# Single replacements in a minibinder against ATPase P

The target is ATPase P from Desulfobacteraceae, possibly a single domain of it.

Target sequence: MTIENILFDYNGTLAVDGIPVAGVREKINTHAGKVNFHVITADTFGTVNKALSETACRVVTIPVEDQAKAKAAYLERLGPSVTLACGNGANDEITLKNAALGVAVMLEEGVNTRALMASDLVIRDILDLFAYLEKPGRVTACLRT

Starting binder: QHHKTKEELAIEAFYEKKKDPLRAPEAVDIEKVMDEFKNGGLSIEQFFDAQDAVQDGYDPFADALVAQERAALAAL

A model of the two together, with the target as the first chain:
């Protein structure tokens, strides 16, 4: 499995109360030469773009309505078989199920149970995601059957 | 540059020159792209293409020209 893209939801995944988790922007920038980072949001006011200024990622804005459908369409555009998806909400269920690796993120805002059940693994700290890129054996051990 | 062929560079230069009259003086608001999508004027793929254009500093409604460039590159 070769991961070319990482697709993040913003609130509850990269951010708590709209503020990026400390260190996450630096981690994205450190790994930007290895993978393409995408952040998907329903924020049309530019708040997410501003919060992620100078961060090497593509911010994708979607309608507030039918977010699950738009997220799934964006995953198809990226290529599910080469994309790792991260999310926490009910509208991430399809994306987490269909991505090559679905990661449910359980920050202080919690994680939706449908998203959790659709995912391949759960992390409590978004920074632990970057350990896959740094120490791939950790993810392999978690997925061992 | 060393990762692109002479033909790819020529195609890119040709379309960059054609895009100049269509380049917006200021970035078009994502809200306008969103409104067009909600009104049924864009497919989901056109919507994502238009957003890429906004972030790259181009007129998002110049999709036809961008699509022509992409098709020319794919034919190589």
């Amino acid at each position: 499995m070769t991961i070319e893209n990482i697709l993040f939801d913003y609130n509850g995944t990269l951010a708590v109360d709209g503020i990026p988790v400390a260190g996450v922007r630096e981690k994205i920038n450190t790994h930007a030469g290895k993978v393409n980072f995408h952040v998907i949001t329903a924020d049309t006011f530019g708040t997410v773009n501003k919060a992620l200024s100078e961060t090497a990622c593509r911010v994708v804005t979607i309608p507030v309505e039918d977010q699950a459908k738009a997220k799934a369409a964006y995953l198809e555009r990226l290529g599910p078989s080469v994309t790792l998806a991260c999310g926490n909400g009910a509208n991430d269920e399809i994306t987490l199920k269909n991505a090559a690796l679905g990661v449910a993120v359980m920050l202080e805002e919690g994680v939706n149970t449908r998203a959790l059940m659709a995912s391949d693994l759960v992390i409590r700290d978004i920074l632990d995601l970057f350990a896959y890129l740094e120490k791939p054996g950790r993810v392999t051990a978690c997925l061992r059957t | 540059q060393h990762h692109k062929t002479k033909e790819e560079l020529a195609i890119e230069a040709f379309y960059e020159k054609k895009k100049d009259p269509l380049r917006a003086p200021e970035a078009v608001d994502i809200e306008k792209v969103m409104d067009e999508f909600k009104n049924g004027g864009l497919s989901i793929e056109q919507f994502f293409d238009a957003q890429d254009a906004v972030q790259d500093g181009y007129d998002p409604f110049a999709d036809a020209l961008v699509a022509q460039e992409r098709a020319a590159l794919a034919a190589l």

All structures and binding outcomes here are computed, not measured.

## I30→M

Here I30→M is examined, at a position in the binder's first helix that rests against the target's T61. Predicted binding is essentially unaffected. Methionine only grazes T61, which suggests that a snug fit here matters little. The starting design remains the parent, the best design so far.

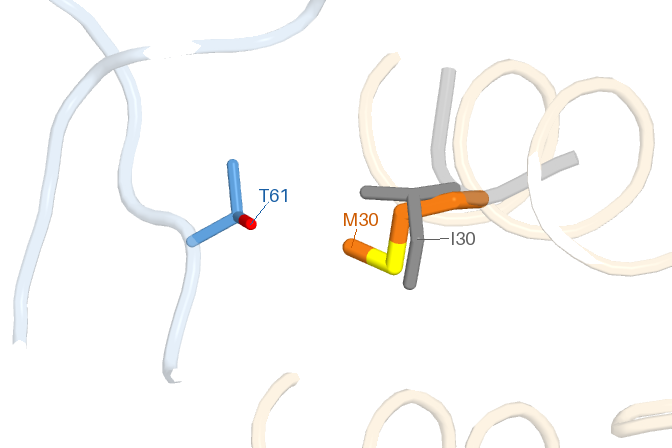
I30→M beside the target's T61, with the old side chain gray, the new one orange and target residues blue. Here and below, any dashes link polar atoms that lie close in one sampled model; only those that persist from model to model count as bonds in the text.

## A62→M

A62, in the binder's second helix, has no lasting contact with the target. It would seem that A62→M leaves predicted affinity far higher.

Methionine makes no lasting contact either, but the binder's K19 and D20 gain salt bridges to the target's E54 and K50, respectively, and the binder's R23 comes near K50 despite their like charges. The effect is probably indirect, perhaps a change in how the helices sit. This mutant becomes the parent.

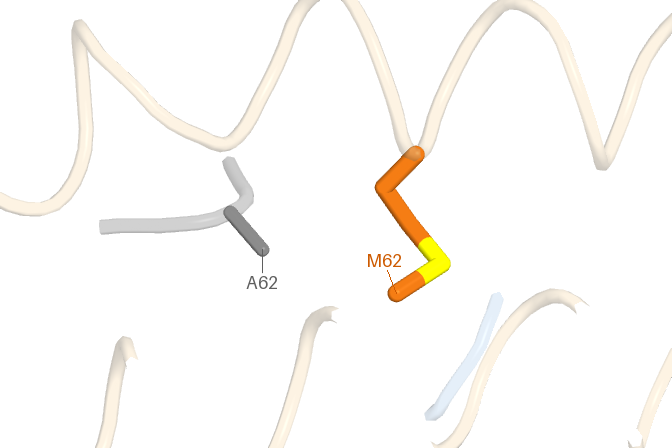
A62→M, with the old binder laid onto the new pose and no target residue close enough to draw.

## R23→K

The binder's R23, in the first helix, lies against the target's K50 and hydrogen-bonds to its S53. Where R23→K is made, predicted affinity slips.

Lysine holds neither contact. The binder's D20 also loses its bridge to K50, and its K38 leaves the target's P63. Arginine's broad, flat tip probably offers packing and hydrogen bonding that charge alone cannot supply. R23 stays.

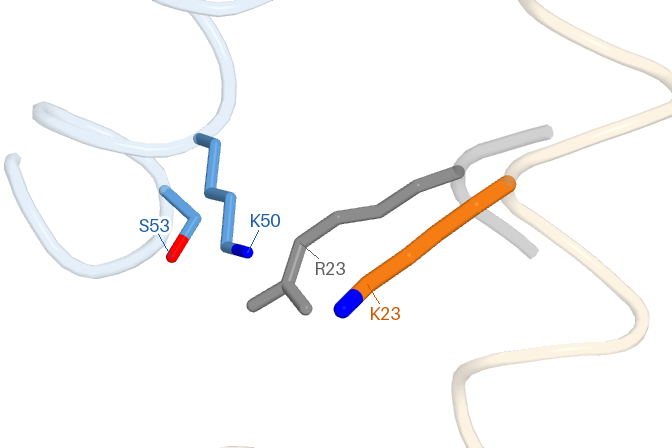
R23→K with the target's K50 and S53.

## P21→A

The binder is altered by P21→A, at a first-helix position that does not engage the target. Its modelled grip is thereby tightened.

Alanine also stays clear of the target, yet new salt bridges join the binder's E16, K38 and R70 to the target's K50, E65 and E54, respectively. Proline lacks the backbone NH that helices use for hydrogen bonding, so alanine may let this stretch settle more favorably. This mutant, carrying A62→M too, is the new parent.

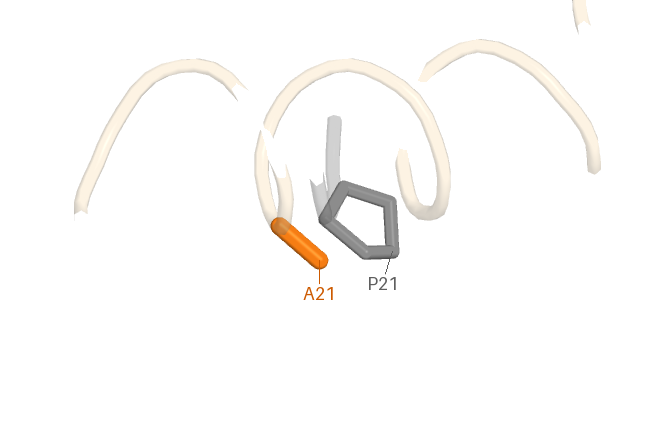
P21→A, with no target residue near enough to be shown.

## F47→L

Here F47→L is examined, in the second helix, where the binder's ring sits against the target's I62 and P63. Computed binding is largely unaffected.

The smaller leucine only brushes P63, and the binder loses its K38 bridge and Q51's contact with the target's V60. The ring appears dispensable, but the parent is kept.

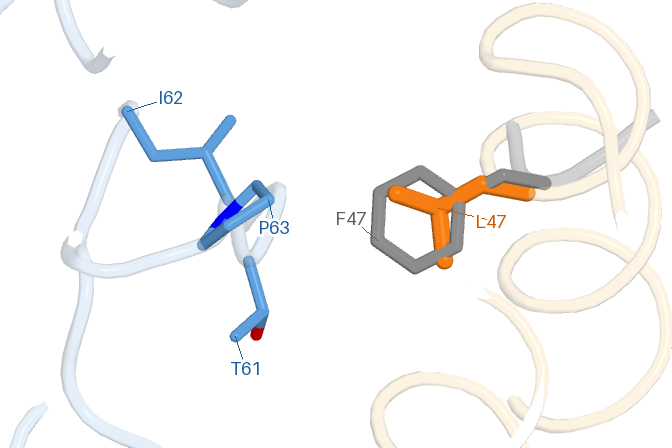
F47→L with the target's T61, I62 and P63.

## F37→Y

The binder's F37, in the first helix, leans on the target's P63. It would seem that F37→Y leaves predicted affinity about where it was. Tyrosine keeps the contact, probably because either aromatic face suits a proline ring. The replacement is not adopted.

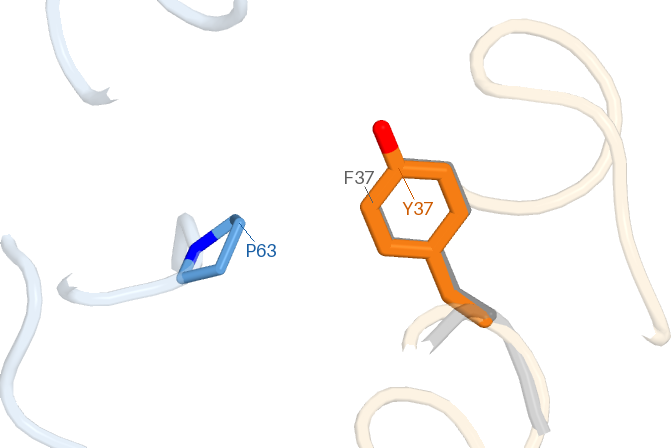
F37→Y next to the target's P63.

## E16→K

The binder's E16, in the first helix, forms a salt bridge with the target's K50. Where E16→K is made, expected affinity falls.

Lysine finds no stable partner, and the binder's R23 loses its contacts with K50 and S53. Reversing the charge likely turns attraction to K50 into repulsion. The parent keeps E16.

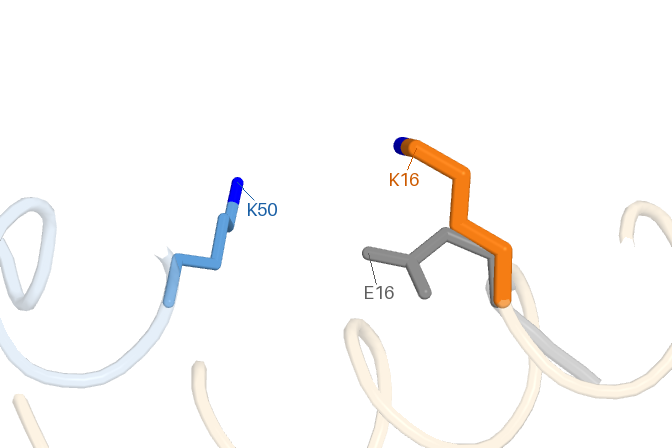
E16→K and the target's K50.

## E16→R

The binder is altered by E16→R, replacing the same acidic partner of the target's K50. Its predicted grip is thereby loosened.

Arginine also fails to engage, and R23 again lets go. A new contact between the binder's M34 and the target's T44 does not compensate. Both basic replacements suggest that E16 helps offset the neighboring positive charges of R23 and K50, and it is retained.

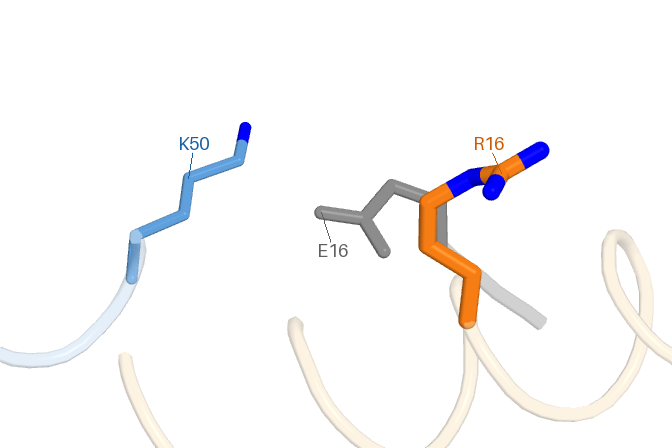
E16→R and the target's K50.

## F47→Y

Here F47→Y is examined, returning to the binder's ring beside the target's I62 and P63. Modelled binding is little affected.

Tyrosine instead lies against the target's T61 and hydrogen-bonds to its backbone, while the binder's M34 reaches T44. Taken with the leucine result, this suggests that the position tolerates several ways of meeting the surface. The parent is unchanged.

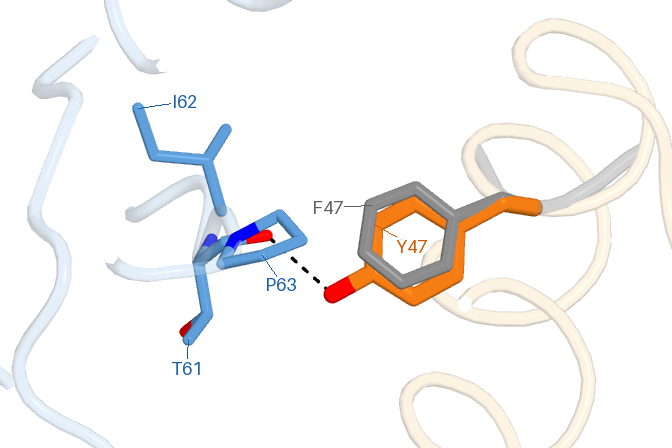
F47→Y with the target's T61, I62 and P63.

## D52→Y

The binder's D52, in the second helix, bridges to the target's R58 and R77. It would seem that D52→Y leaves computed affinity roughly level.

Tyrosine lies against both arginines and the target's Y74, to which it also hydrogen-bonds. The binder's Q55 stops packing against R58, and its D59 loses a bridge there. Aromatic contact plausibly makes up for the lost charge pairing. D52 stays.

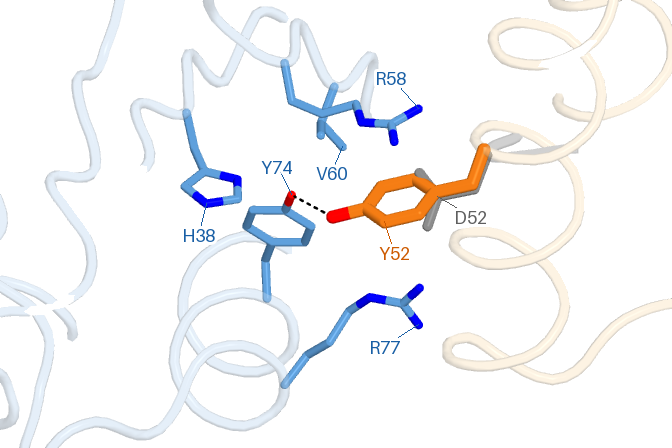
D52→Y among the target's H38, R58, V60, Y74 and R77.

## E45→K

The binder's E45, in the second helix, pairs with the target's R77. Where E45→K is made, predicted affinity is about preserved.

Lysine has only slight contact with R77. This reversal may be tolerated because the binder's D49 and D52 still serve that arginine. The parent stands.

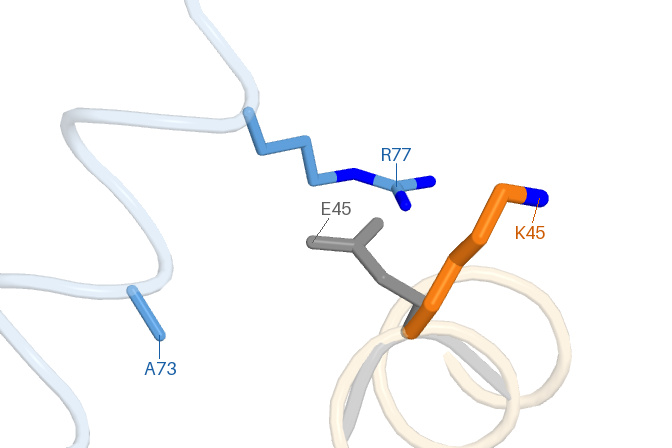
E45→K near the target's A73 and R77.

## M34→K

The binder is altered by M34→K, in the first helix, where methionine covers the target's T61, I62 and P63. Its modelled grip is kept much as it was.

Lysine hydrogen-bonds to T61. The binder's I30 moves from T61 to the target's F45, and its E26 reaches F45 and N49, while the K38 bridge and Q51's contact with V60 disappear. Gains and losses seem to cancel, and M34 is kept.

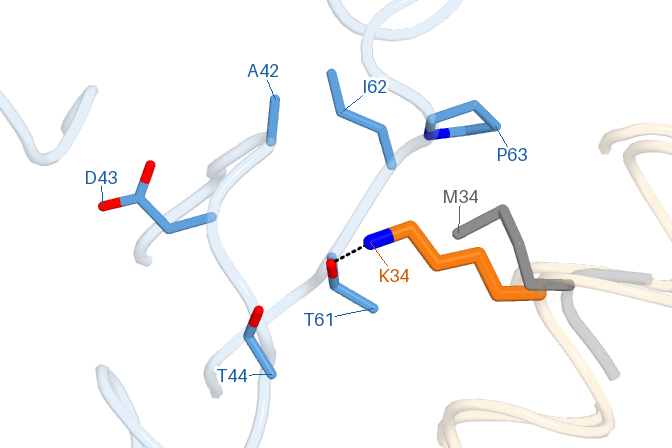
M34→K with the target's A42, D43, T44, T61, I62 and P63.

## D49→S

Here D49→S is examined, removing a second-helix salt bridge from the binder to the target's R77. Expected binding is hardly affected.

Serine hydrogen-bonds to R77, and the binder's I44 gains contact with the target's A70. A neutral polar group apparently suffices with other acids nearby. The parent remains.

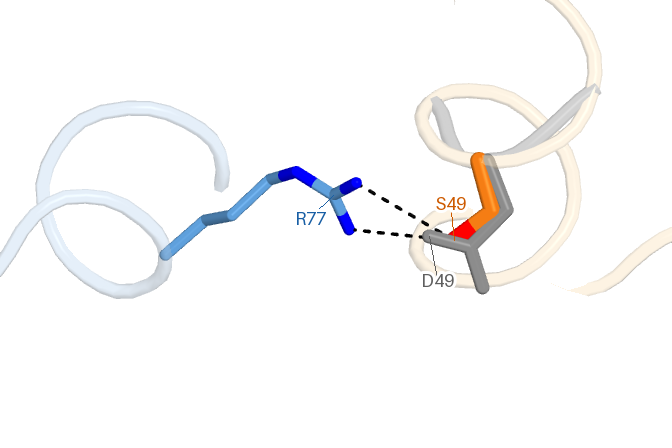
D49→S beside the target's R77.

## R70→Y

The binder's R70, in the second helix, forms a salt bridge with the target's E54. It would seem that R70→Y leaves predicted affinity near where it was. Tyrosine hydrogen-bonds to E54, so a donor may be enough without the charge. The replacement is not carried forward.

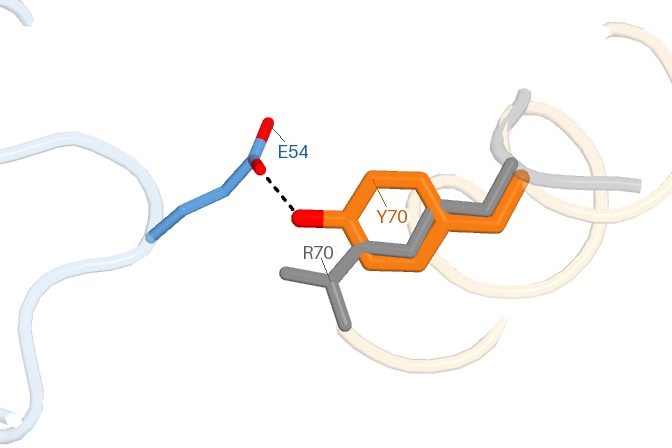
R70→Y beside the target's E54.

## E45→D

The parent's E45 is one of the acids paired with the target's R77. Where E45→D is made, computed affinity holds about steady. The shorter aspartate still forms the bridge. Since lysine is also tolerated, this position probably contributes little, and E45 stays.

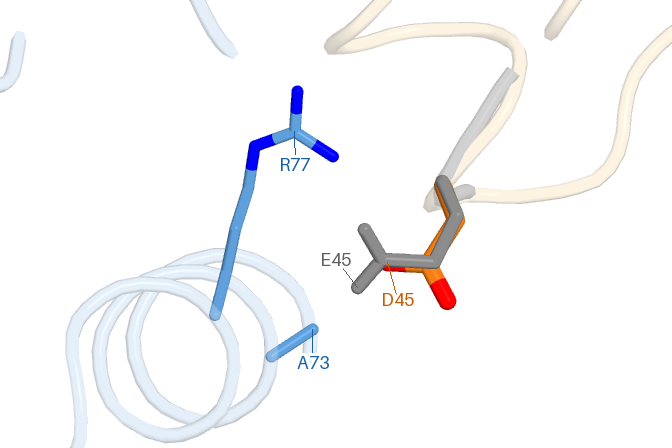
E45→D near the target's A73 and R77.

## F48→Y

The binder is altered by F48→Y, at a second-helix ring nestled among the target's V60, A73, Y74 and R77. Its predicted grip stays much the same.

Tyrosine keeps these contacts, reaches the target's I62 and hydrogen-bonds to the backbone of A70, while the binder's Q55 loses a hydrogen bond to R58. Burying a hydroxyl may cost about what its new bond returns. The parent is retained.

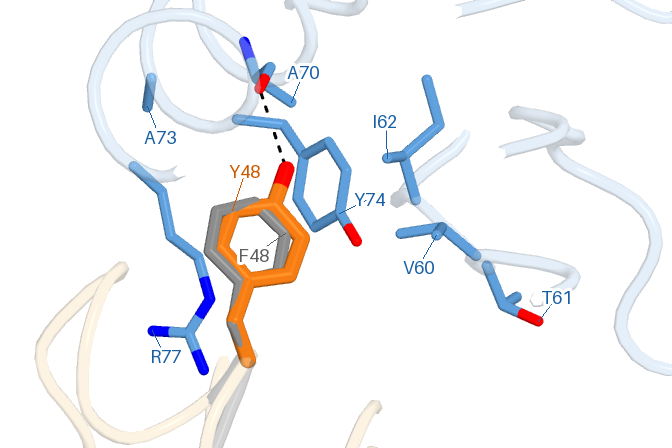
F48→Y among the target's V60, T61, I62, A70, A73, Y74 and R77.

## The resulting design

The best design combines A62→M and P21→A. It is predicted to bind far better than the starting design, with a confidently modelled interface.

Final binder: QHHKTKEELAIEAFYEKKKDALRAPEAVDIEKVMDEFKNGGLSIEQFFDAQDAVQDGYDPFMDALVAQERAALAAL

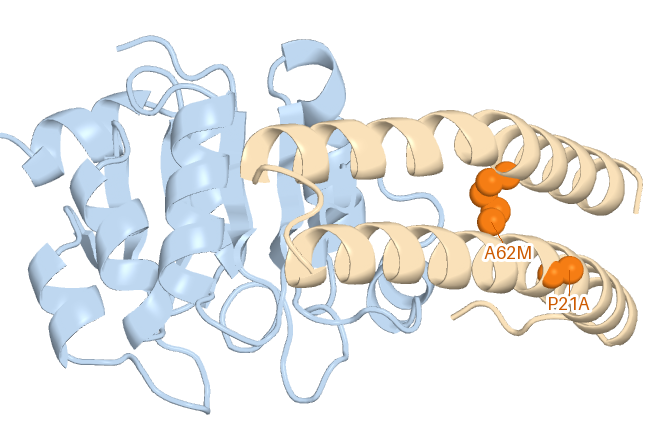
The final complex, with the target pale blue, the binder pale orange and side chains that differ from the start as orange spheres.

## What this target wants

The predictions favor an aromatic ring at binder position 48, against the target's V60, A73, Y74 and R77. The binder's M34, F37 and F47 cover the target's T61 to P63, though each accepts some substitution. Its Q51 and Q55 hydrogen-bond to the backbone of the target's strand, and neither is tested here.

Around the target's R58 and R77, the models place acids at binder positions 45, 49, 52, 56 and 59. The first three can each be replaced singly with little predicted change. The target's E54 pairs with the binder's K19 and R70, and tyrosine also serves at 70.

The target's K50 and S53 appear more selective. The predictions favor acids at binder positions 16 and 20, of which only 16 is tested, and arginine at 23. They argue against a positive charge at 16 or lysine at 23.

Finally, they favor methionine over alanine at binder position 62 and alanine over proline at 21. Neither holds a direct contact with the target, which suggests that residues shaping the binder deserve as much attention as those at the interface.